Antibody recognition of a bacterial nucleotidyltransferase

The starting design is an antibody Fv modelled against a nucleotidyltransferase from unclassified Eubacteriales. All structures here are computed, and whether a change strengthens, weakens or maintains binding is likewise calculated, not measured.

Target: MRVEIIIGGGVESMADGVIELIVTIVEDYAREIRKRENEVAGIYLYGSYAKGVSSSDSDIDVAIVIDRKEVDVFDEQLKYMRYRRKIDTRIEPHIFIKDELSSDIFWGSIKNQLIKIA

Starting design: VH: QVQLVQSGAEVKKPGSSVKVSCKASGGSISNNAISWVRQAPGQGLEWMGGIIPIYGTANYAQKFQGRVTITADESTSTAYMELSSLRSEDTAVYYCARDFNDGIYWYYGGLGALDIWGQGTTVTVSS VL: QSALTQPASVSASPGQSITISCTGTSSDIGDYGSVSWYQQHPGKAPKLLIFDGFLLGSGVSHRFSGSKSGNTASLTISGLQAEDEADYYCSSLTRSRTIVFGTGTKVTVL

Folding the sequences together gives this model.
Amino acid sequence: MRVEIIIGGGVESMADGVIELIVTIVEDYAREIRKRENEVAGIYLYGSYAKGVSSSDSDIDVAIVIDRKEVDVFDEQLKYMRYRRKIDTRIEPHIFIKDELSSDIFWGSIKNQLIKIA
Amino acid sequence: QVQLVQSGAEVKKPGSSVKVSCKASGGSISNNAISWVRQAPGQGLEWMGGIIPIYGTANYAQKFQGRVTITADESTSTAYMELSSLRSEDTAVYYCARDFNDGIYWYYGGLGALDIWGQGTTVTVSS
Amino acid sequence: QSALTQPASVSASPGQSITISCTGTSSDIGDYGSVSWYQQHPGKAPKLLIFDGFLLGSGVSHRFSGSKSGNTASLTISGLQAEDEADYYCSSLTRSRTIVFGTGTKVTVL
Repeated sequence: MRVEIIIGGGVESMADGVIELIVTIVEDYAREIRKRENEVAGIYLYGSYAKGVSSSDSDIDVAIVIDRKEVDVFDEQLKYMRYRRKIDTRIEPHIFIKDELSSDIFWGSIKNQLIKIA
Repeated sequence: QVQLVQSGAEVKKPGSSVKVSCKASGGSISNNAISWVRQAPGQGLEWMGGIIPIYGTANYAQKFQGRVTITADESTSTAYMELSSLRSEDTAVYYCARDFNDGIYWYYGGLGALDIWGQGTTVTVSS
Repeated sequence: QSALTQPASVSASPGQSITISCTGTSSDIGDYGSVSWYQQHPGKAPKLLIFDGFLLGSGVSHRFSGSKSGNTASLTISGLQAEDEADYYCSSLTRSRTIVFGTGTKVTVL
């Protein structure tokens, strides 16, 4: 017997509205990044929002792939944290180096469920 | 390890229809977009359309809109492509292929990256 | 919908590098388009090499690399080997959630 709770569209409609809103927020974040950075190969949403298991307290996990050889990941992380300030403070950037993706275990764990932003 | 196994070759007359099946084995494809791509002899690849089996919503290339119907049966992990009003230029190998993205929001997240392909089904349309 | 434009053929000697271009409209590629590259040997299904412009497919040699700028994507094959002789196709998942393939490029290893 199928439960009819989602037929009213409330739960499914709210879930569609939530992901659409989050994607819009991350698109705004990506525009902010692109105004200041020209060595970003890709920007992706992942984590609880991308998996559909988020709550209002969930971080908005954003993967940022940098196409640059000499990268201080700590300094990059701080820079990308500053870019979120007028966008949404739930954004949690994670920096990846393009040439290191194939050996990055964390990248391997998220790559099948990425949502492409930019 | 998922594999896509397609139905066998078909010879059809002009004006008829063909329905090709694509069954997943060794895993589920419920959350993966399944695309149908054809290739006429000596020609390039041509995308026809796709479906996400769990949602059941199909999307079609404009060229095939109105002639192609793509469906899926989640319970059997099988996708189908039916092409109607066949002409000689529909003679081709028809492939099904999976987008590797299996996230629940494929509509926003699919990358069009077809990582697993069926073996192909040859459809010959001749009088 | 027009296919993405690729050169019809490219040839080089073993050990050399080649680059294959893939050009479309801003609606087909642009910033948003997700470009993939496939290798196809005669009589076989295509094999995914590159996705989303630069990401390497599973088990694919690092001799293959991809890039995208504006409405043009590129596939580079370094250290060309005899088994690289095949047809190569780009594709883009467009903003409208359709896939468009390129015209194809025959690579010949001399």

Numbering is sequential along each chain. Binder residues are marked heavy or light, and all others belong to the target.

Two loops make most of the contacts. In CDR-H3, heavy Tyr105 and Tyr108 cover a nonpolar patch around Ile19, while heavy Asn101 and Asp102 hydrogen-bond to the target backbone. In CDR-L2, light Asp52 forms a salt bridge with Lys116, light Phe54 lies against Ala41, Val65 and Lys98, and light Leu55 meets Trp107. Each round modifies the best design so far, called the parent sequence.

1. Consider heavy Y55Q and F100N with light L56P. Relative to the parent sequence, predicted affinity is raised. Light Pro56 rests on Leu101 and Ser102, where leucine had no lasting contact, and its ring may also stiffen CDR-L2. This plausibly outweighs losing the packing of heavy Phe100 on Lys111 and Asn112. Heavy position 55, in CDR-H2, makes no stable contact with either side chain. All three changes are carried forward.

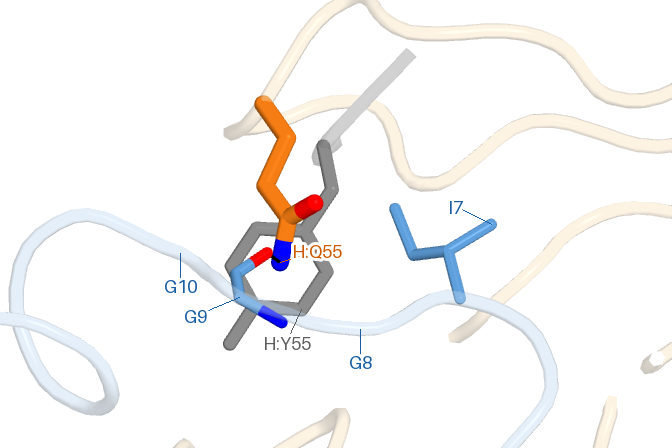
Heavy Y55Q is shown with the old side chain gray, the new one orange, and target Ile7 to Gly10 blue. In every panel, a dashed line is a polar contact in that particular model; the text goes by what most predictions agree on, which may be fewer bonds.

2. The predicted affinity of the variant with heavy D102E, G109R and A113G and light S96T, set against the parent sequence, comes out ahead. Where glycine only grazed the target, heavy Arg109 pairs with Glu27, lies along Val23 and Ile115, and forms a backbone hydrogen bond with Lys116. Its long, positively tipped side chain appears well suited to a nonpolar surface edged by an acid. Heavy Glu102 keeps the backbone bond to Asn112 and adds packing there, while the other two positions stay out of contact. This variant becomes the parent sequence.

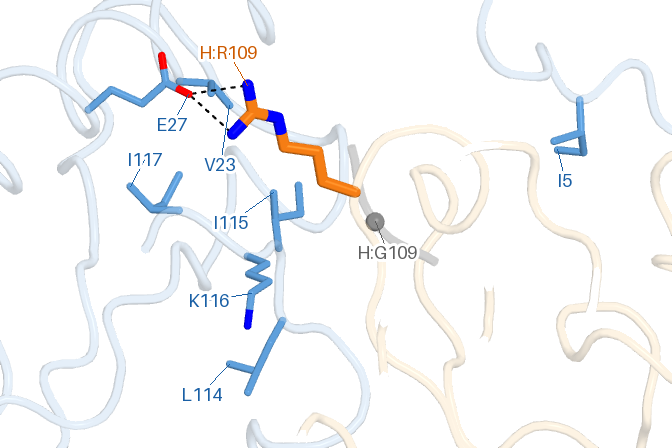
Heavy G109R is shown with target Val23, Glu27, Ile115 and Lys116.

3. Together, heavy I54M, Y108H, R109D and L111R are predicted to destabilize the complex. Heavy Asp109 retains the backbone bond but loses the packing and the Glu27 salt bridge, and heavy Arg111 brings positive charge close to Lys116. Mismatched charges probably outweigh the contact heavy His108 gains with Ile115. The parent sequence stands.

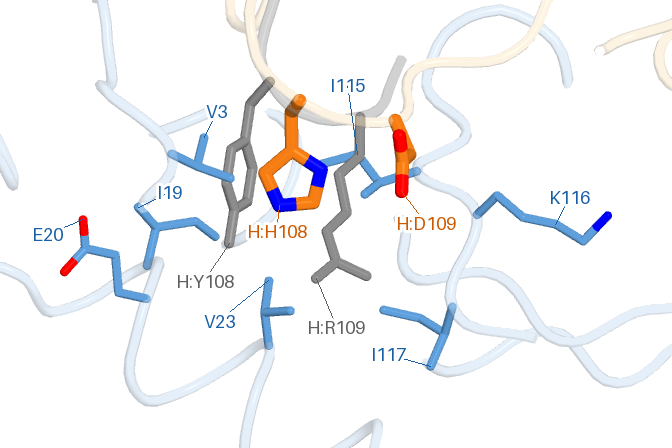
Heavy Y108H and R109D appear with target Val23, Ile115 and Lys116.

4. Consider heavy Q55F and E102L. Predicted affinity is sharply lowered, and neither is kept. Heavy Gln55, which by now touches Ile5 and Ile7, gives way to a phenylalanine that reaches only Ile5. Heavy Leu102 keeps the backbone bond but packs against Lys51 instead of Asn112. The binder shifts and heavy Arg109 loses its bond to Lys116, suggesting that the disturbance spreads along CDR-H3.

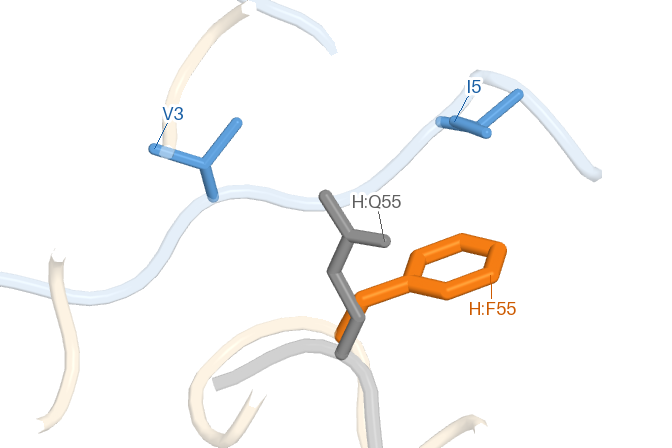
Heavy Q55F appears with target Val3 and Ile5, the old binder superposed on the new pose.

5. The computed affinity of the heavy L111Y, light P56S variant comes out far behind. Heavy Leu111 nestles among Tyr44, Leu114 and Lys116, whereas the bulkier tyrosine trades that fit for a hydrogen bond to the Lys111 backbone. Light Ser56 lets go of Leu101 and Ser102. The new bond seems poor compensation for packing lost in both loops, and the changes are dropped.

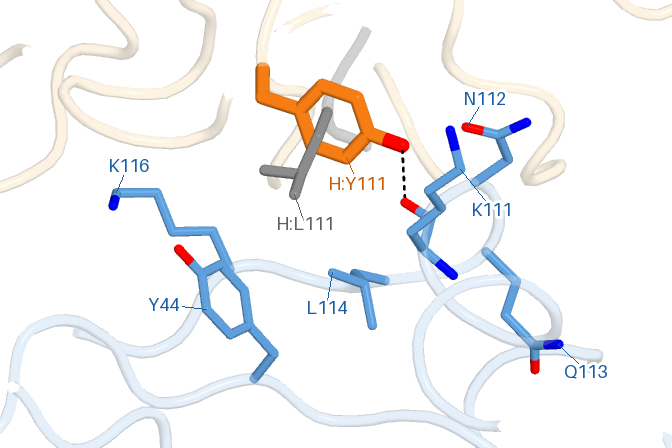
Heavy L111Y is drawn with target Tyr44, Lys111, Leu114 and Lys116.

6. The modelled outcome of heavy I104Y with light D52Y is a greatly destabilized complex. In the parent sequence, which is retained, heavy Ile104 only brushes Lys51 and Gly52, while light Asp52 bonds to Tyr44 and pairs with Lys116. Tyrosine cannot supply that charge, but the variant has no reliable pose, so the cause remains uncertain.

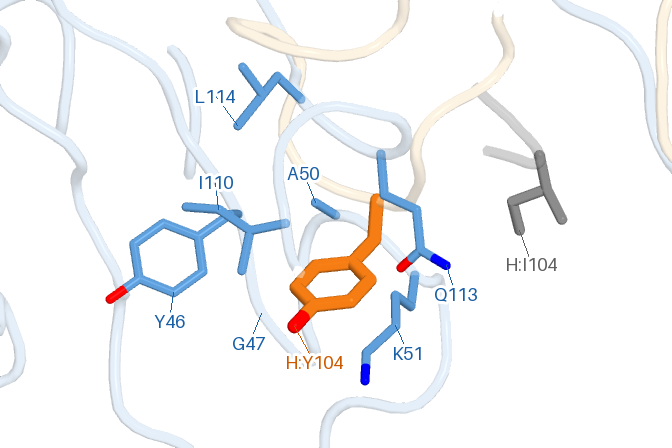
Heavy I104Y is superposed on the earlier pose, beside target Tyr46, Ala50 and Lys51.

7. Consider light F51E and F54Y. Expected affinity is lowered, so both are set aside. Light Tyr54 preserves the ring's packing and adds hydrogen bonds to Tyr44 and the Gly42 backbone, while light position 51, in the framework, loses a faint contact with Lys111. Heavy Tyr107 also leaves Ile7. These contacts do not clearly explain the decline.

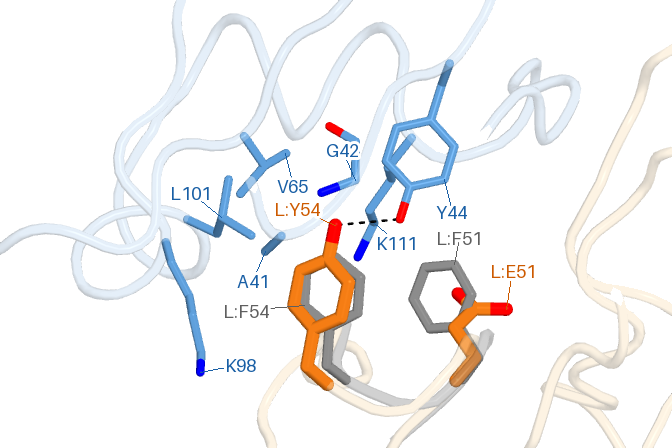
Light F54Y and F51E are shown with target Gly42, Tyr44, Val65 and Lys111.

8. In predicted affinity, the heavy I54L, N100A, Y105K and G110E variant falls far behind the parent sequence and is discarded. Heavy Tyr105 covers Ile19, Ala50 and Ile115, but lysine holds none of them. Heavy Glu110 finds no partner, and heavy Arg109 loses its backbone bond. Replacing a ring with a charge at a nonpolar patch is the likeliest cost.

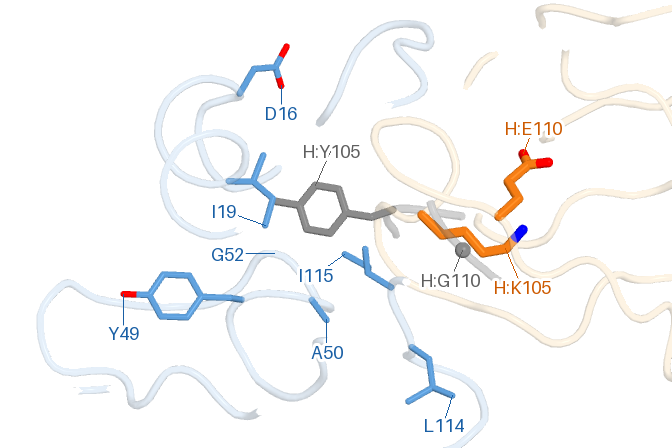
Heavy Y105K and G110E appear with target Ile19, Ala50, Leu114 and Ile115.

9. Pairing light F54Y with L55P is predicted to destabilize the complex severely. Light Pro55 gives up leucine's contact with Trp107, and light Tyr54 moves from Ala41 and Lys98 toward Leu101 and Trp107. Light Pro56 leaves Leu101 and Ser102. Consecutive prolines may distort CDR-L2 more than new backbone hydrogen bonds can offset. The parent sequence remains.

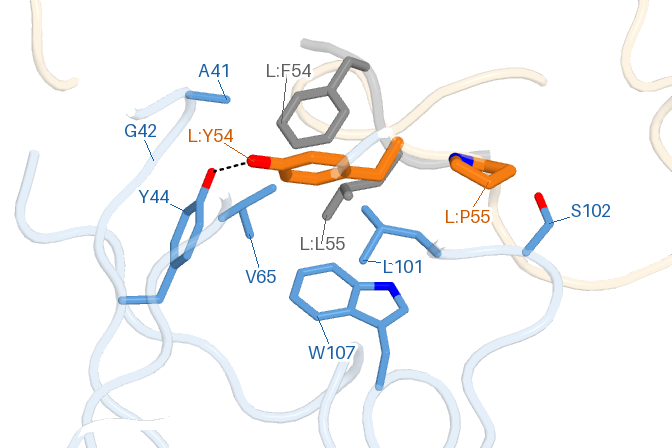
Light F54Y and L55P appear with target Tyr44, Leu101 and Trp107, the old binder superposed on the new pose.

10. Consider heavy R109T and light F54W. Computed affinity is greatly lowered, and the pair is dropped. Light Trp54 keeps the phenylalanine's contacts and adds Leu101. The short heavy Thr109, however, loses the Glu27 salt bridge and the Lys116 backbone bond, and heavy Tyr105 slips off Ala50 and Ile115. The contacts implicate the heavy change, although its effect is not isolated.

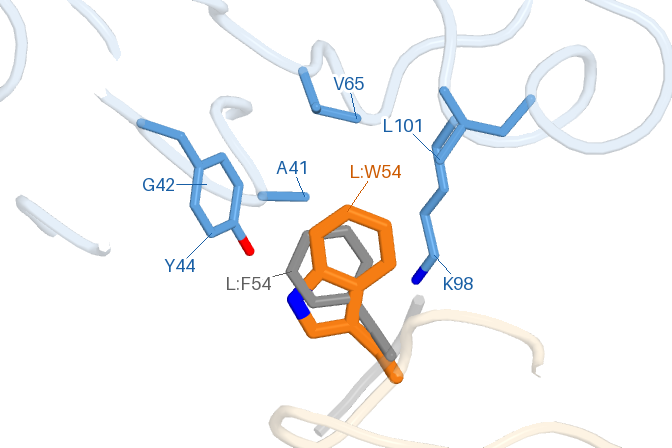
Light F54W is drawn with target Ala41, Tyr44, Val65, Lys98 and Leu101.

11. The predicted affinity of the heavy Y105L, Y107F and Y108F variant comes out behind. Heavy Leu105 leaves the Ile19 patch, and the phenylalanines at heavy 107 and 108 lose Ile7 and Val23 respectively. Hydrophobicity alone seems insufficient here, and tyrosine's shape and hydroxyl may help seat the loop. The tyrosines stay.

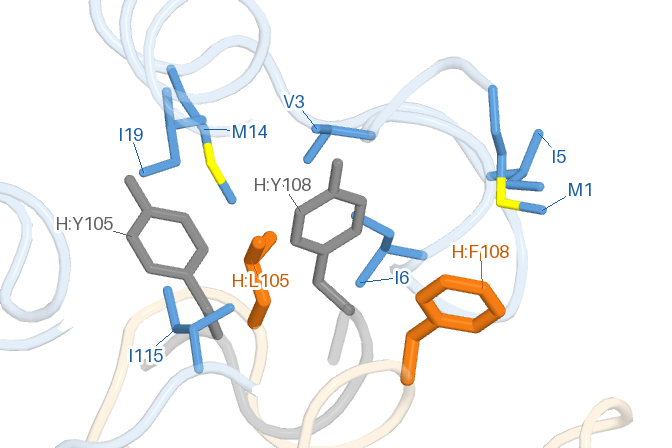
Heavy Y105L and Y108F are shown with target Val3, Ile19 and Ile115.

12. The computed outcome of heavy N101D and Y107H is a less stable complex. Heavy Asp101, like the asparagine, only skims Asn112, but it brings a charge with no evident partner. The smaller ring of heavy His107 loses Ile7, and heavy Arg109 loses its backbone bond. Any of these could contribute, and neither change is kept.

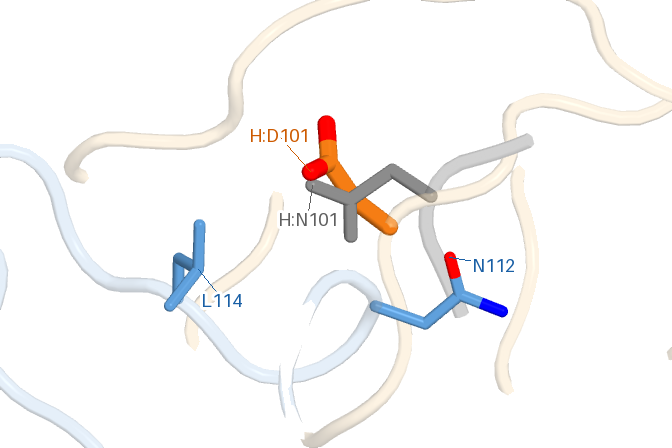
Heavy N101D appears with target Asn112 and Leu114.

13. Consider heavy N100G and light F54K. Predicted affinity is steeply lowered, leaving the parent sequence in place. Heavy Asn100 has only marginal contact, whereas light Phe54 fills the site formed by Ala41, Tyr44, Val65 and Lys98. Lysine would remove the ring and put like charge near Lys98, though without a dependable pose this is conjecture.

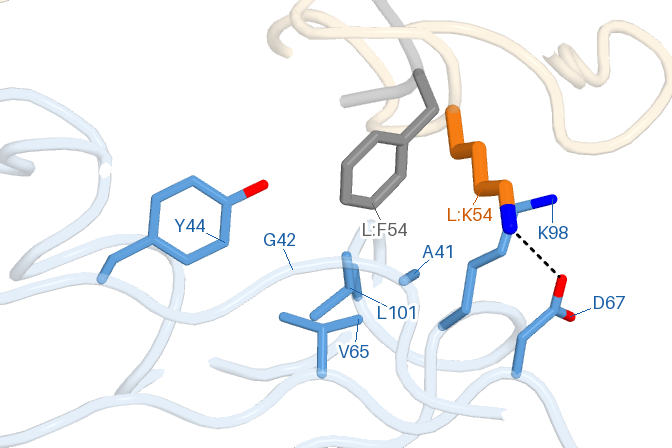
Light F54K is drawn with target Ala41, Tyr44, Val65 and Lys98.

14. The modelled affinity of the heavy A33Y and I104V variant comes out ahead. Heavy position 33, in CDR-H1, remains out of steady contact, and heavy Val104 brushes Lys51 and Gly52 as isoleucine did. Elsewhere, heavy Tyr108 gains Ile19, although light Lys68 nears the like charge of Lys116. The benefit may be indirect, since the changed residues' contacts do not explain it. Both changes join the parent sequence.

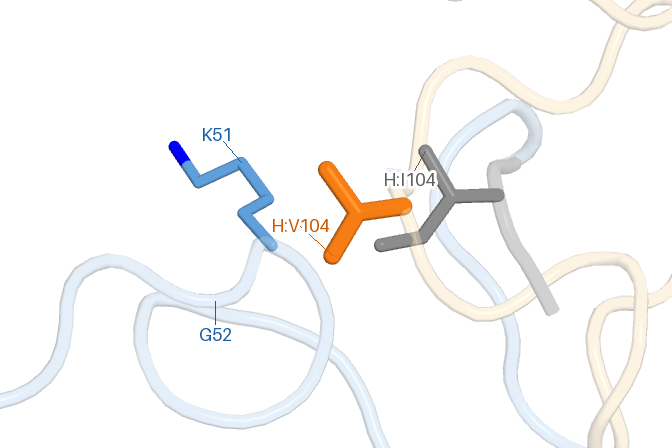
Heavy I104V is shown with target Lys51 and Gly52.

15. Combining heavy G103N and Y108V with light D31W and D52N is predicted to destabilize the complex greatly. Heavy Gly103 and light Asp31 are peripheral, but heavy Tyr108 spans Val3, Ala15, Ile19 and Val23, and light Asp52 pairs with Lys116. Valine probably covers less of that surface, and asparagine lacks the charge. No trustworthy pose is available to confirm this, and the changes are dropped.

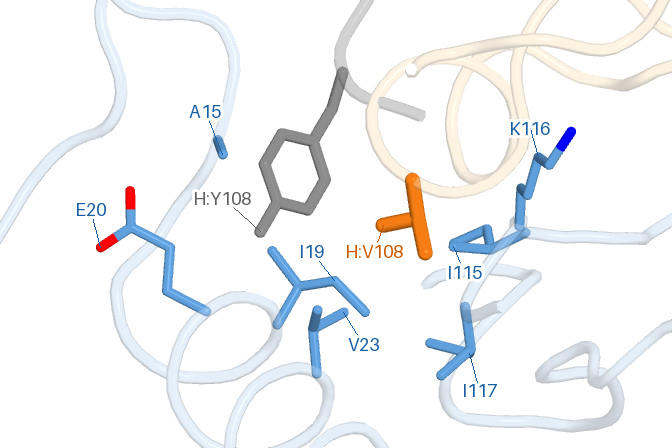
Heavy Y108V is superposed on the earlier pose, beside target Ala15, Ile19 and Val23.

The best design comes from round 14 and is predicted to bind far better than the start. It carries heavy A33Y, Y55Q, F100N, D102E, I104V, G109R and A113G, with light L56P and S96T.

Final design: VH: QVQLVQSGAEVKKPGSSVKVSCKASGGSISNNYISWVRQAPGQGLEWMGGIIPIQGTANYAQKFQGRVTITADESTSTAYMELSSLRSEDTAVYYCARDNNEGVYWYYRGLGGLDIWGQGTTVTVSS VL: QSALTQPASVSASPGQSITISCTGTSSDIGDYGSVSWYQQHPGKAPKLLIFDGFLPGSGVSHRFSGSKSGNTASLTISGLQAEDEADYYCSSLTRTRTIVFGTGTKVTVL

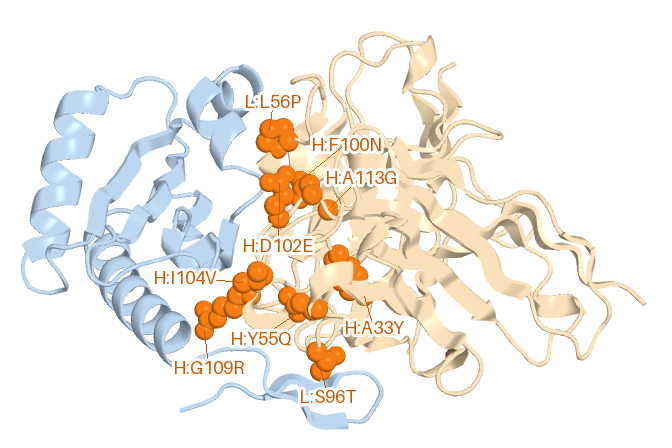
The final complex shows the target in pale blue and the binder in pale orange, with side chains that differ from the start as orange spheres.

Because changes always come in groups, the preferences of single positions are inferred. In CDR-H3, the predictions favor tyrosines at heavy 105 and 108 over the Ile19 patch, the former also bonding to Asp16. They favor arginine at heavy 109 to reach Glu27, leucine at heavy 111 against Tyr44 and Leu114, and backbone hydrogen bonds along Asn112, Leu114 and Lys116.

In CDR-L2, they favor aspartate at light 52 for Tyr44 and Lys116, phenylalanine at light 54 by Ala41 and Val65, leucine at light 55 against Trp107, and proline at light 56 on Leu101 and Ser102. They disfavor charged replacements for the nonpolar anchors, tyrosine at heavy 111, proline at light 55, and the loss of either salt bridge.